# Fitting a helical minibinder to a mixed polar and nonpolar sheet

An exposed β-sheet poses a chemical problem for a helical binder: nonpolar side chains that benefit from burial lie beside hydroxyls and charges that need water or a partner. The site considered here is such a surface, on a carboxypeptidase regulatory-like domain-containing protein from Blastopirellula.

Target sequence: MKTRKAVGLGLVALLIGTLGCTAERRLPDRIDVTGKVTLGGEPLPAGSISFSSEKDIADGMVASADIKDGQYAAKVPLGEKKVVIHSIIQTSDPAHEFMDLIPVQYNKKSTLTADVSVGNSEFDFHLTK

Starting binder, 77 residues: DVQELLEALDNNDKKGARRAARRIKRKLEAAGPDAYKDYDDALRYIYYVLYMLRDDYDDLYYAKIYAYEYAELAASQ

Backbone model:
Amino acid sequence: MKTRKAVGLGLVALLIGTLGCTAERRLPDRIDVTGKVTLGGEPLPAGSISFSSEKDIADGMVASADIKDGQYAAKVPLGEKKVVIHSIIQTSDPAHEFMDLIPVQYNKKSTLTADVSVGNSEFDFHLTK
Amino acid sequence: DVQELLEALDNNDKKGARRAARRIKRKLEAAGPDAYKDYDDALRYIYYVLYMLRDDYDDLYYAKIYAYEYAELAASQ
């Protein structure tokens, strides 16, 4: 965080204590998060999973990963995350060119969460059709 | 084409973003899987962008996320 507009000094001191950005953090910025995703009892063959918080959105740190064969691995910032899952395909119907195989309750209206911490980094999601 | 897509999304220009994404999609499809490493992933990201840009869905934030995923993949070609 900058404490003031740089005038005359030309540099923002790295040791400005802080809100927003500081080099003094000792916890990892991101940790490995893994897990499984099923839809209707079957591994989701392909899709996308994302982990976000309001802070992550503001900081440009939203984490996402591909889901392949019902598995994903992502590097996710610590803390409580909203989880969003999509599996979008192109169809041959011009009236429905793109379709999400995942119900809206797991994406636009998602209440899925993950509380990411060093000791809690595996999250499985068993979605219903 | 990638720069056009990202600039349109940064400017909240949904029509411009759709135009750019469809052009990218056409070029990927014309190149085909033999001429483009990670073809299925690249097409999937563009499907996601176009899905997010639908008038009845309209999620510019996630459109940007998937557009950046595509841009990263394209830069690795």
């Amino acid at each position: 965080m900058k404490t003031r507009k740089a005038v005359g000094l030309g540099l923002v001191a790295l040791l400005i204590g802080t809100l927003g950005c500081t080099a003094e953090r000792r916890l990892p910025d991101r940790i490995d998060v893994t897990g499984k995703v099923t839809l209707g009892g079957e591994p989701l063959p392909a899709g996308s999973i994302s982990f976000s918080s309001e802070k992550d959105i503001a900081d440009g740190m939203v984490a996402s990963a591909d889901i392949k064969d019902g598995q994903y691995a992502a590097k996710v910032p610590l803390g409580e995350k909203k989880v969003v899952i999509h599996s979008i395909i192109q169809t041959s119907d011009p009236a429905h060119e793109f379709m999400d195989l995942i119900p809206v309750q797991y994406n636009k209206k998602s209440t899925l969460t993950a509380d990411v911490s060093v000791g809690n980094s595996e999250f499985d999601f068993h979605l219903t059709k | 084409d990638v720069q056009e897509l990202l600039e349109a999304l940064d400017n909240n220009d949904k029509k411009g973003a759709r135009r750019a994404a469809r052009r990218i999609k056409r070029k990927l499809e014309a190149a085909g899987p033999d001429a483009y490493k990670d073809y299925d992933d690249a097409l999937r990201y563009i499907y996601y962008v176009l899905y997010m840009l639908r008038d009845d869905y309209d999620d510019l934030y996630y459109a940007k996320i998937y557009a950046y995923e595509y841009a990263e993949l394209a830069a690795s070609q």

The binder met the target mainly through helices 3 and 4 and the loop between them. All structures and outcomes here were computed, and none was checked by experiment. Each trial was compared with the working design, meaning the best one up to that point.

## Trial 1: Y51R/D58Y

Y51R/D58Y was predicted to bind worse. On helix 3, Y51 had rested against target I88, F98, M99 and D100, while loop residue D58 only grazed target K108. The variant could not be placed reliably. Arginine may suit that largely nonpolar patch poorly, but its effect was not isolated.

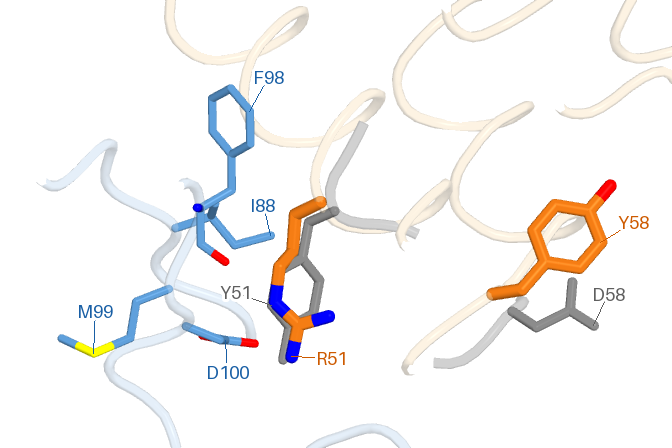
Y51R/D58Y near target I88, F98, M99 and D100, with old side chains gray, new ones orange and target residues blue. Here and below, any dashes link polar atoms that lie close in one sampled model; the text follows the consensus of the predictions, so the two can differ.

## Trial 2: Y48F/Y57K

With Y48F/Y57K, the modelled interface deteriorated sharply. Y48 on helix 3 had contacted target S48 and I88, and loop residue Y57 had met target K108 through packing and a backbone hydrogen bond. No dependable pose emerged, so repulsion between the lysines is only a possible cause.

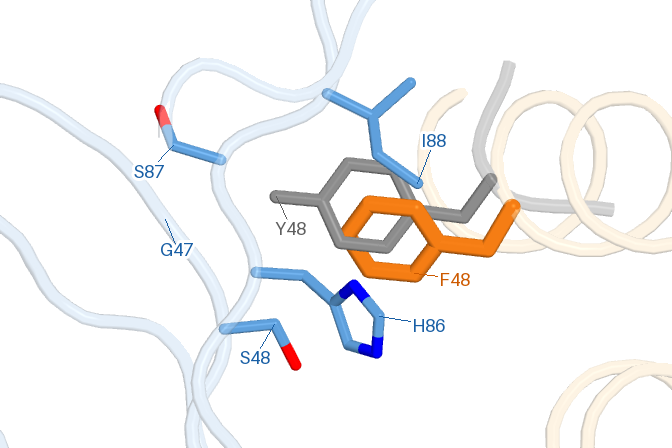
Y48F beside target G47, S48, H86, S87 and I88.

## Trial 3: R44P/R54L

R44P/R54L gave a far poorer predicted binder, of uncertain orientation. R44 had formed a salt bridge with target D66, whereas loop residue R54 scarcely reached target F98. Proline removes that charge and could distort helix 3, although leucine may have contributed too.

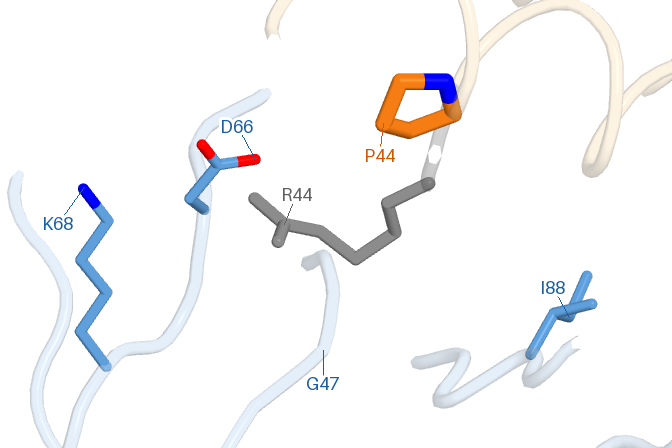
R44P with target G47, D66, K68 and I88.

## Trial 4: Y45F

Y45F was predicted to diminish binding and left the pose unresolved. On helix 3, Y45 had both leaned on and hydrogen-bonded to target D66. Phenylalanine lacks only the hydroxyl, which suggests that this carboxylate needs a donor nearby.

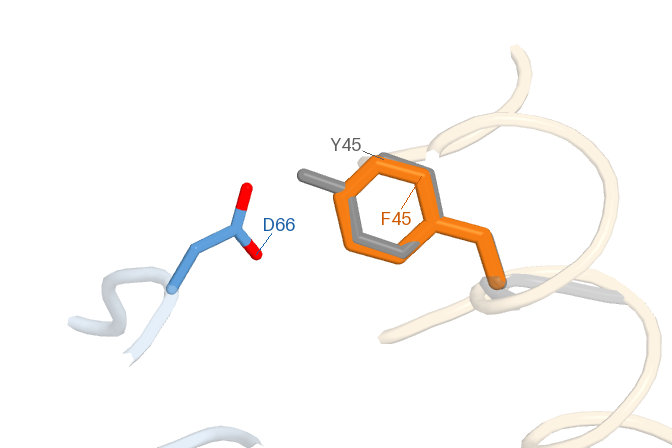
Y45F laid onto the earlier design's pose, next to target D66.

## Trial 5: Y47W

The modelled interface improved with Y47W. This helix 3 position kept its contacts with target Q90 and F98 and added target I89, probably because the larger ring spans more surface. Binder Y48 also gained packing against target H86 and a hydrogen bond to the backbone of target I88. The variant replaced the starting binder as the working design.

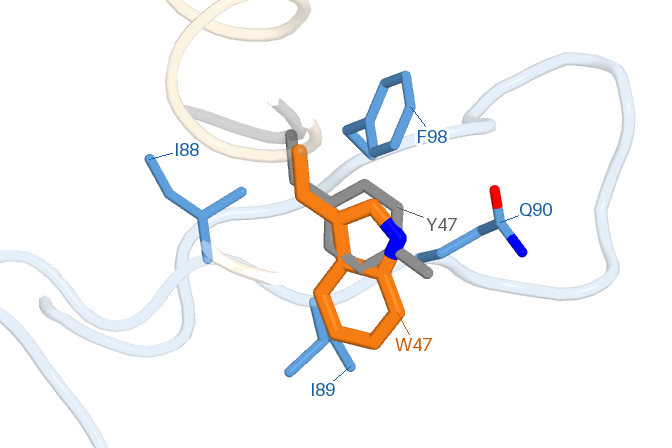
Y47W among target I88, I89, Q90 and F98.

## Trial 6: M52A/Y57D

M52A/Y57D was far inferior by the score. M52 on helix 3 had lain against target H86, and Y57 against target K108. Aspartate might pair with lysine, but both substitutions give up packing surface. That is a plausible cost, though there was no trustworthy pose to confirm it.

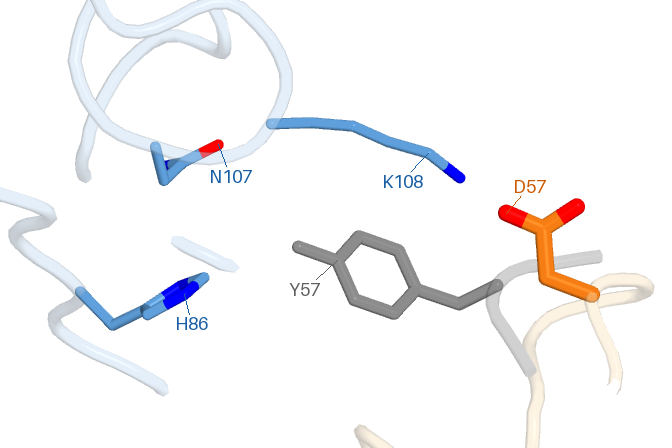
Y57D laid onto the earlier design's pose, with target H86, N107 and K108.

## Trial 7: Y57Q/Y62N

Y57Q/Y62N was predicted to bind much worse, and its placement was unclear. It removed the ring beside target K108 and the helix 4 tyrosine that hydrogen-bonded to target S50. Amides can form hydrogen bonds, but presumably lacked the reach or breadth of the rings.

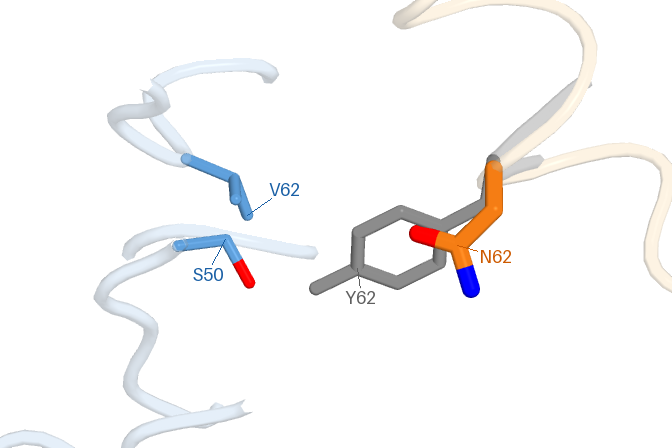
Y62N laid onto the earlier design's pose, near target S50 and V62.

## Trial 8: Y57L/Y61R

Y57L/Y61R made a much poorer predicted binder, with no reliable geometry. Y57 had covered target K108, and Y61 on helix 4 had touched target V62. A charge beside valine may be costly. However, Y57 was again replaced along with another residue, so neither can be singled out.

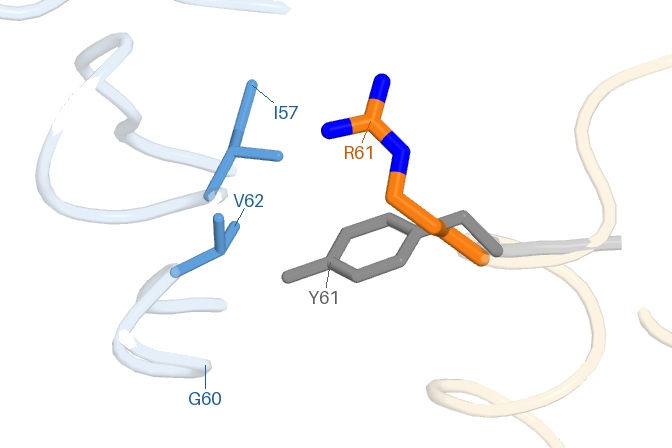
Y61R laid onto the earlier design's pose, facing target I57, G60 and V62.

## Trial 9: Y61F/E69R

Y61F/E69R was predicted to boost binding greatly. F61 retained the contact with target V62 and reached target I57. Further along helix 4, R69 hydrogen-bonded to target S64 as glutamate had, packed against target S64 and A65, and formed a salt bridge with target D66. Binder Y62 and Y66 both engaged target H86, although Y62 lost its hydrogen bond to target S50.

Complementary charge and better nonpolar coverage could each have helped. Both substitutions were carried forward.

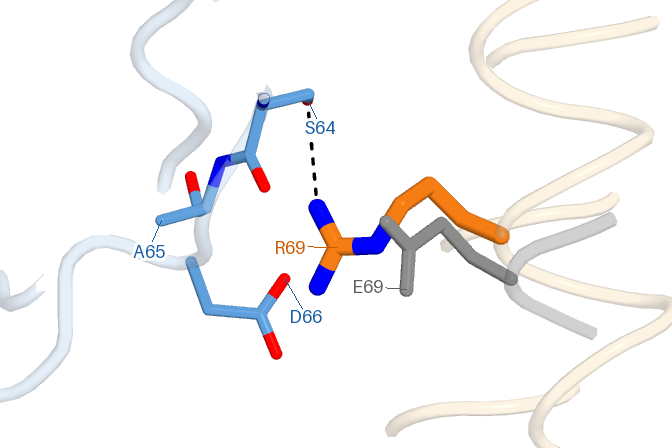
E69R alongside target S64, A65 and D66.

## Trial 10: W47Y/R69K

W47Y/R69K was inferior by the score. Restoring tyrosine gave up target I89, undoing the contact gained in trial 5. K69 hydrogen-bonded to the backbone of target S64 but lost arginine's packing and salt bridge, so positive charge alone appeared insufficient to make those contacts.

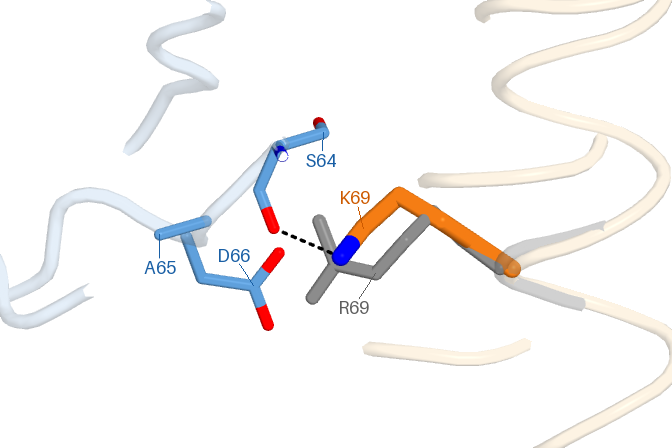
R69K alongside target S64, A65 and D66.

## Trial 11: Y62V

Under Y62V, the modelled interface deteriorated markedly. Tyrosine had spanned target S50, V84 and H86, whereas valine only brushed the histidine. Binder Y66 also lost its hydrogen bond to target H86, and a new one from binder Y48 to that residue's backbone did not compensate. This lone substitution suggests that position 62 needs a large side chain.

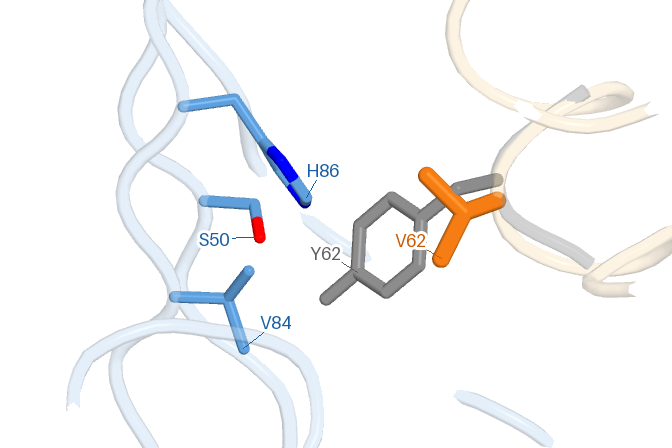
Y62V opposite target S50, V84 and H86.

## Trial 12: M52I/Y62F

M52I/Y62F was predicted to bind far worse. I52 nearly lost methionine's contact with target H86, and F62 kept target V84 and H86 but not S50. Shorter reach at either position may have outweighed new hydrogen bonds linking binder W47 to target Q90 and binder D56 to target K108.

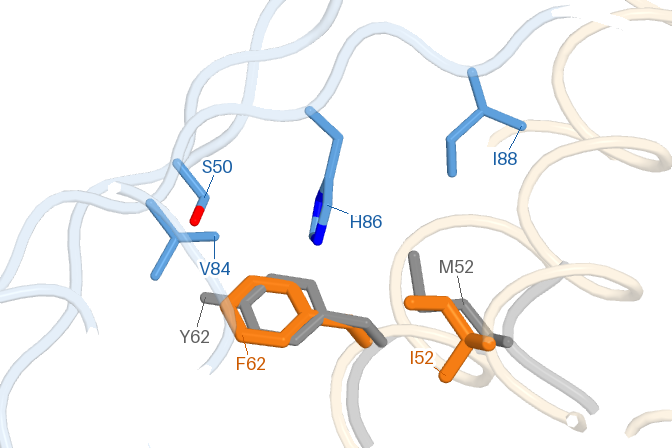
M52I/Y62F with target S50, V84, H86 and I88.

## Trial 13: Y48E/Y51F

Y48E/Y51F was superior by the score. F51 preserved tyrosine's packing, suggesting that the hydroxyl was dispensable. E48 gave up much of the old ring's packing and its bond to the backbone of target I88, but still touched that residue and hydrogen-bonded to target S48, which binder Y66 ceased to do.

Meanwhile, binder R44 gained hydrogen bonds to target S48 and the backbone of target G47, and no longer sat near the like charge of target K68. This rearranged polar network may explain the gain. Both substitutions entered the working design.

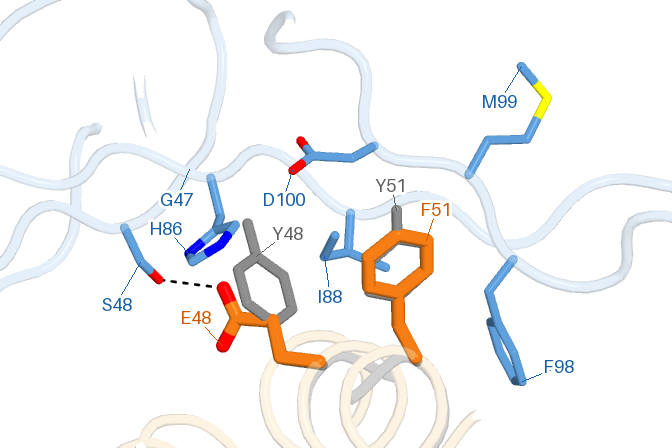
Y48E/Y51F with target G47, S48, H86, I88, F98, M99 and D100.

## Trial 14: M52H/R54K

M52H/R54K was predicted to diminish binding severely. H52 still contacted target H86, but K54 lost the hydrogen bond that arginine by then made to the backbone of target F98. Binder Y57 also left target K108, and binder Y62 lost its regained bond to target S50, hinting at a wider shift around the loop.

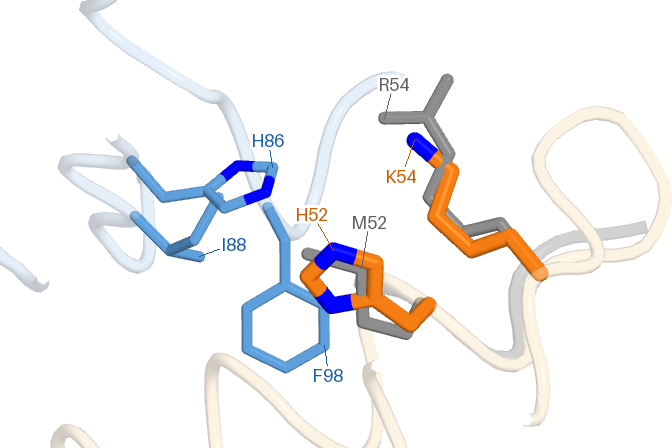
M52H/R54K near target H86, I88 and F98.

## Trial 15: I65L/Y66H

I65L/Y66H, on helix 4, yielded a far poorer predicted binder. L65 kept target V62 and added target S64. H66, however, lost tyrosine's packing and hydrogen bond with target H86 and hardly reached target S48. Binder R44, Y62 and R69 also shed contacts, so Y66 may have supported its neighbours.

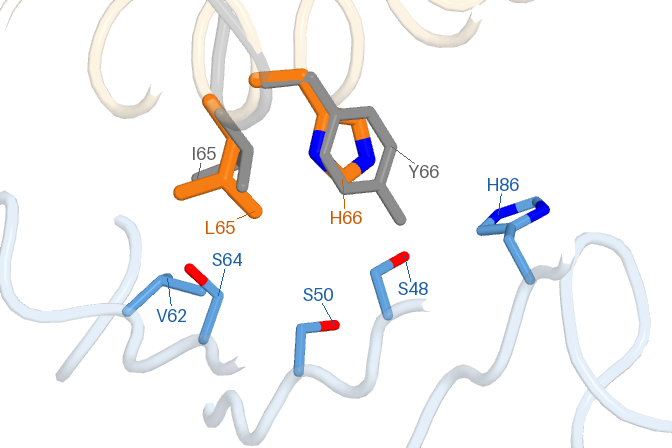
I65L/Y66H with target S48, S50, V62, S64 and H86.

## Trial 16: R44P/F51I

R44P/F51I was much inferior by the score and produced no credible pose. Proline removed the arginine that engaged target G47, S48 and D66, while isoleucine replaced the ring against target I88, F98, M99 and D100. The result echoed trial 3, though proline was never tested alone.

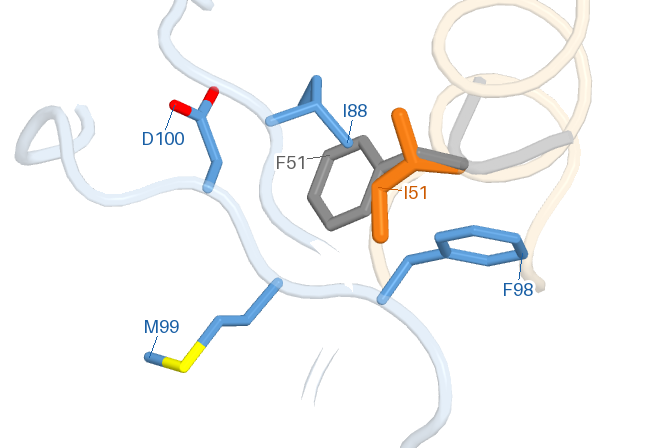
F51I beside target I88, F98, M99 and D100.

## The resulting design

The best design came from trial 13 and carried Y47W/Y48E/Y51F/Y61F/E69R. It was predicted to bind far better than the start, with a confidently modelled interface.

Final sequence: DVQELLEALDNNDKKGARRAARRIKRKLEAAGPDAYKDYDDALRYIWEVLFMLRDDYDDLFYAKIYAYRYAELAASQ

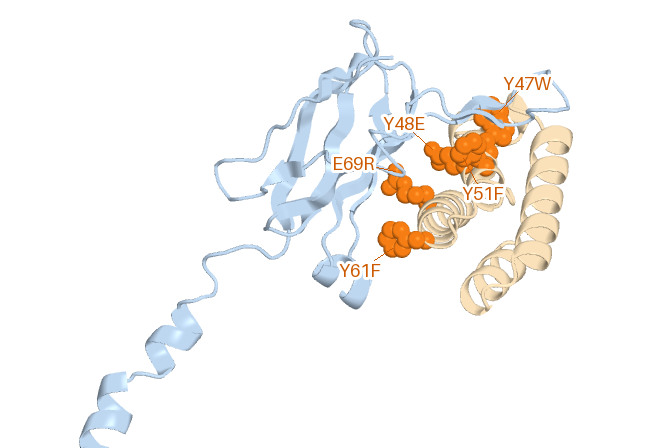
The final complex, with the target pale blue, the binder pale orange and side chains that differ from the start as orange spheres.

## What this target wants

The predictions favor broad rings over the target's nonpolar patches: binder W47 and F51 around target I88 and F98, and binder F61 at target I57. Around target S48, S64 and D66, they favor hydrogen-bonding and charged partners, supplied by binder R44, Y45, E48 and R69. Target H86 was best served by the long side chains of binder M52, Y62 and Y66, and target K108 by binder Y57.

The predictions argue against shrinking position 62 or removing the hydroxyl at 45. Less directly, since these substitutions came in pairs, they discourage proline in helix 3, arginine at 51 or 61, lysine at 54 or 69, and replacing Y57.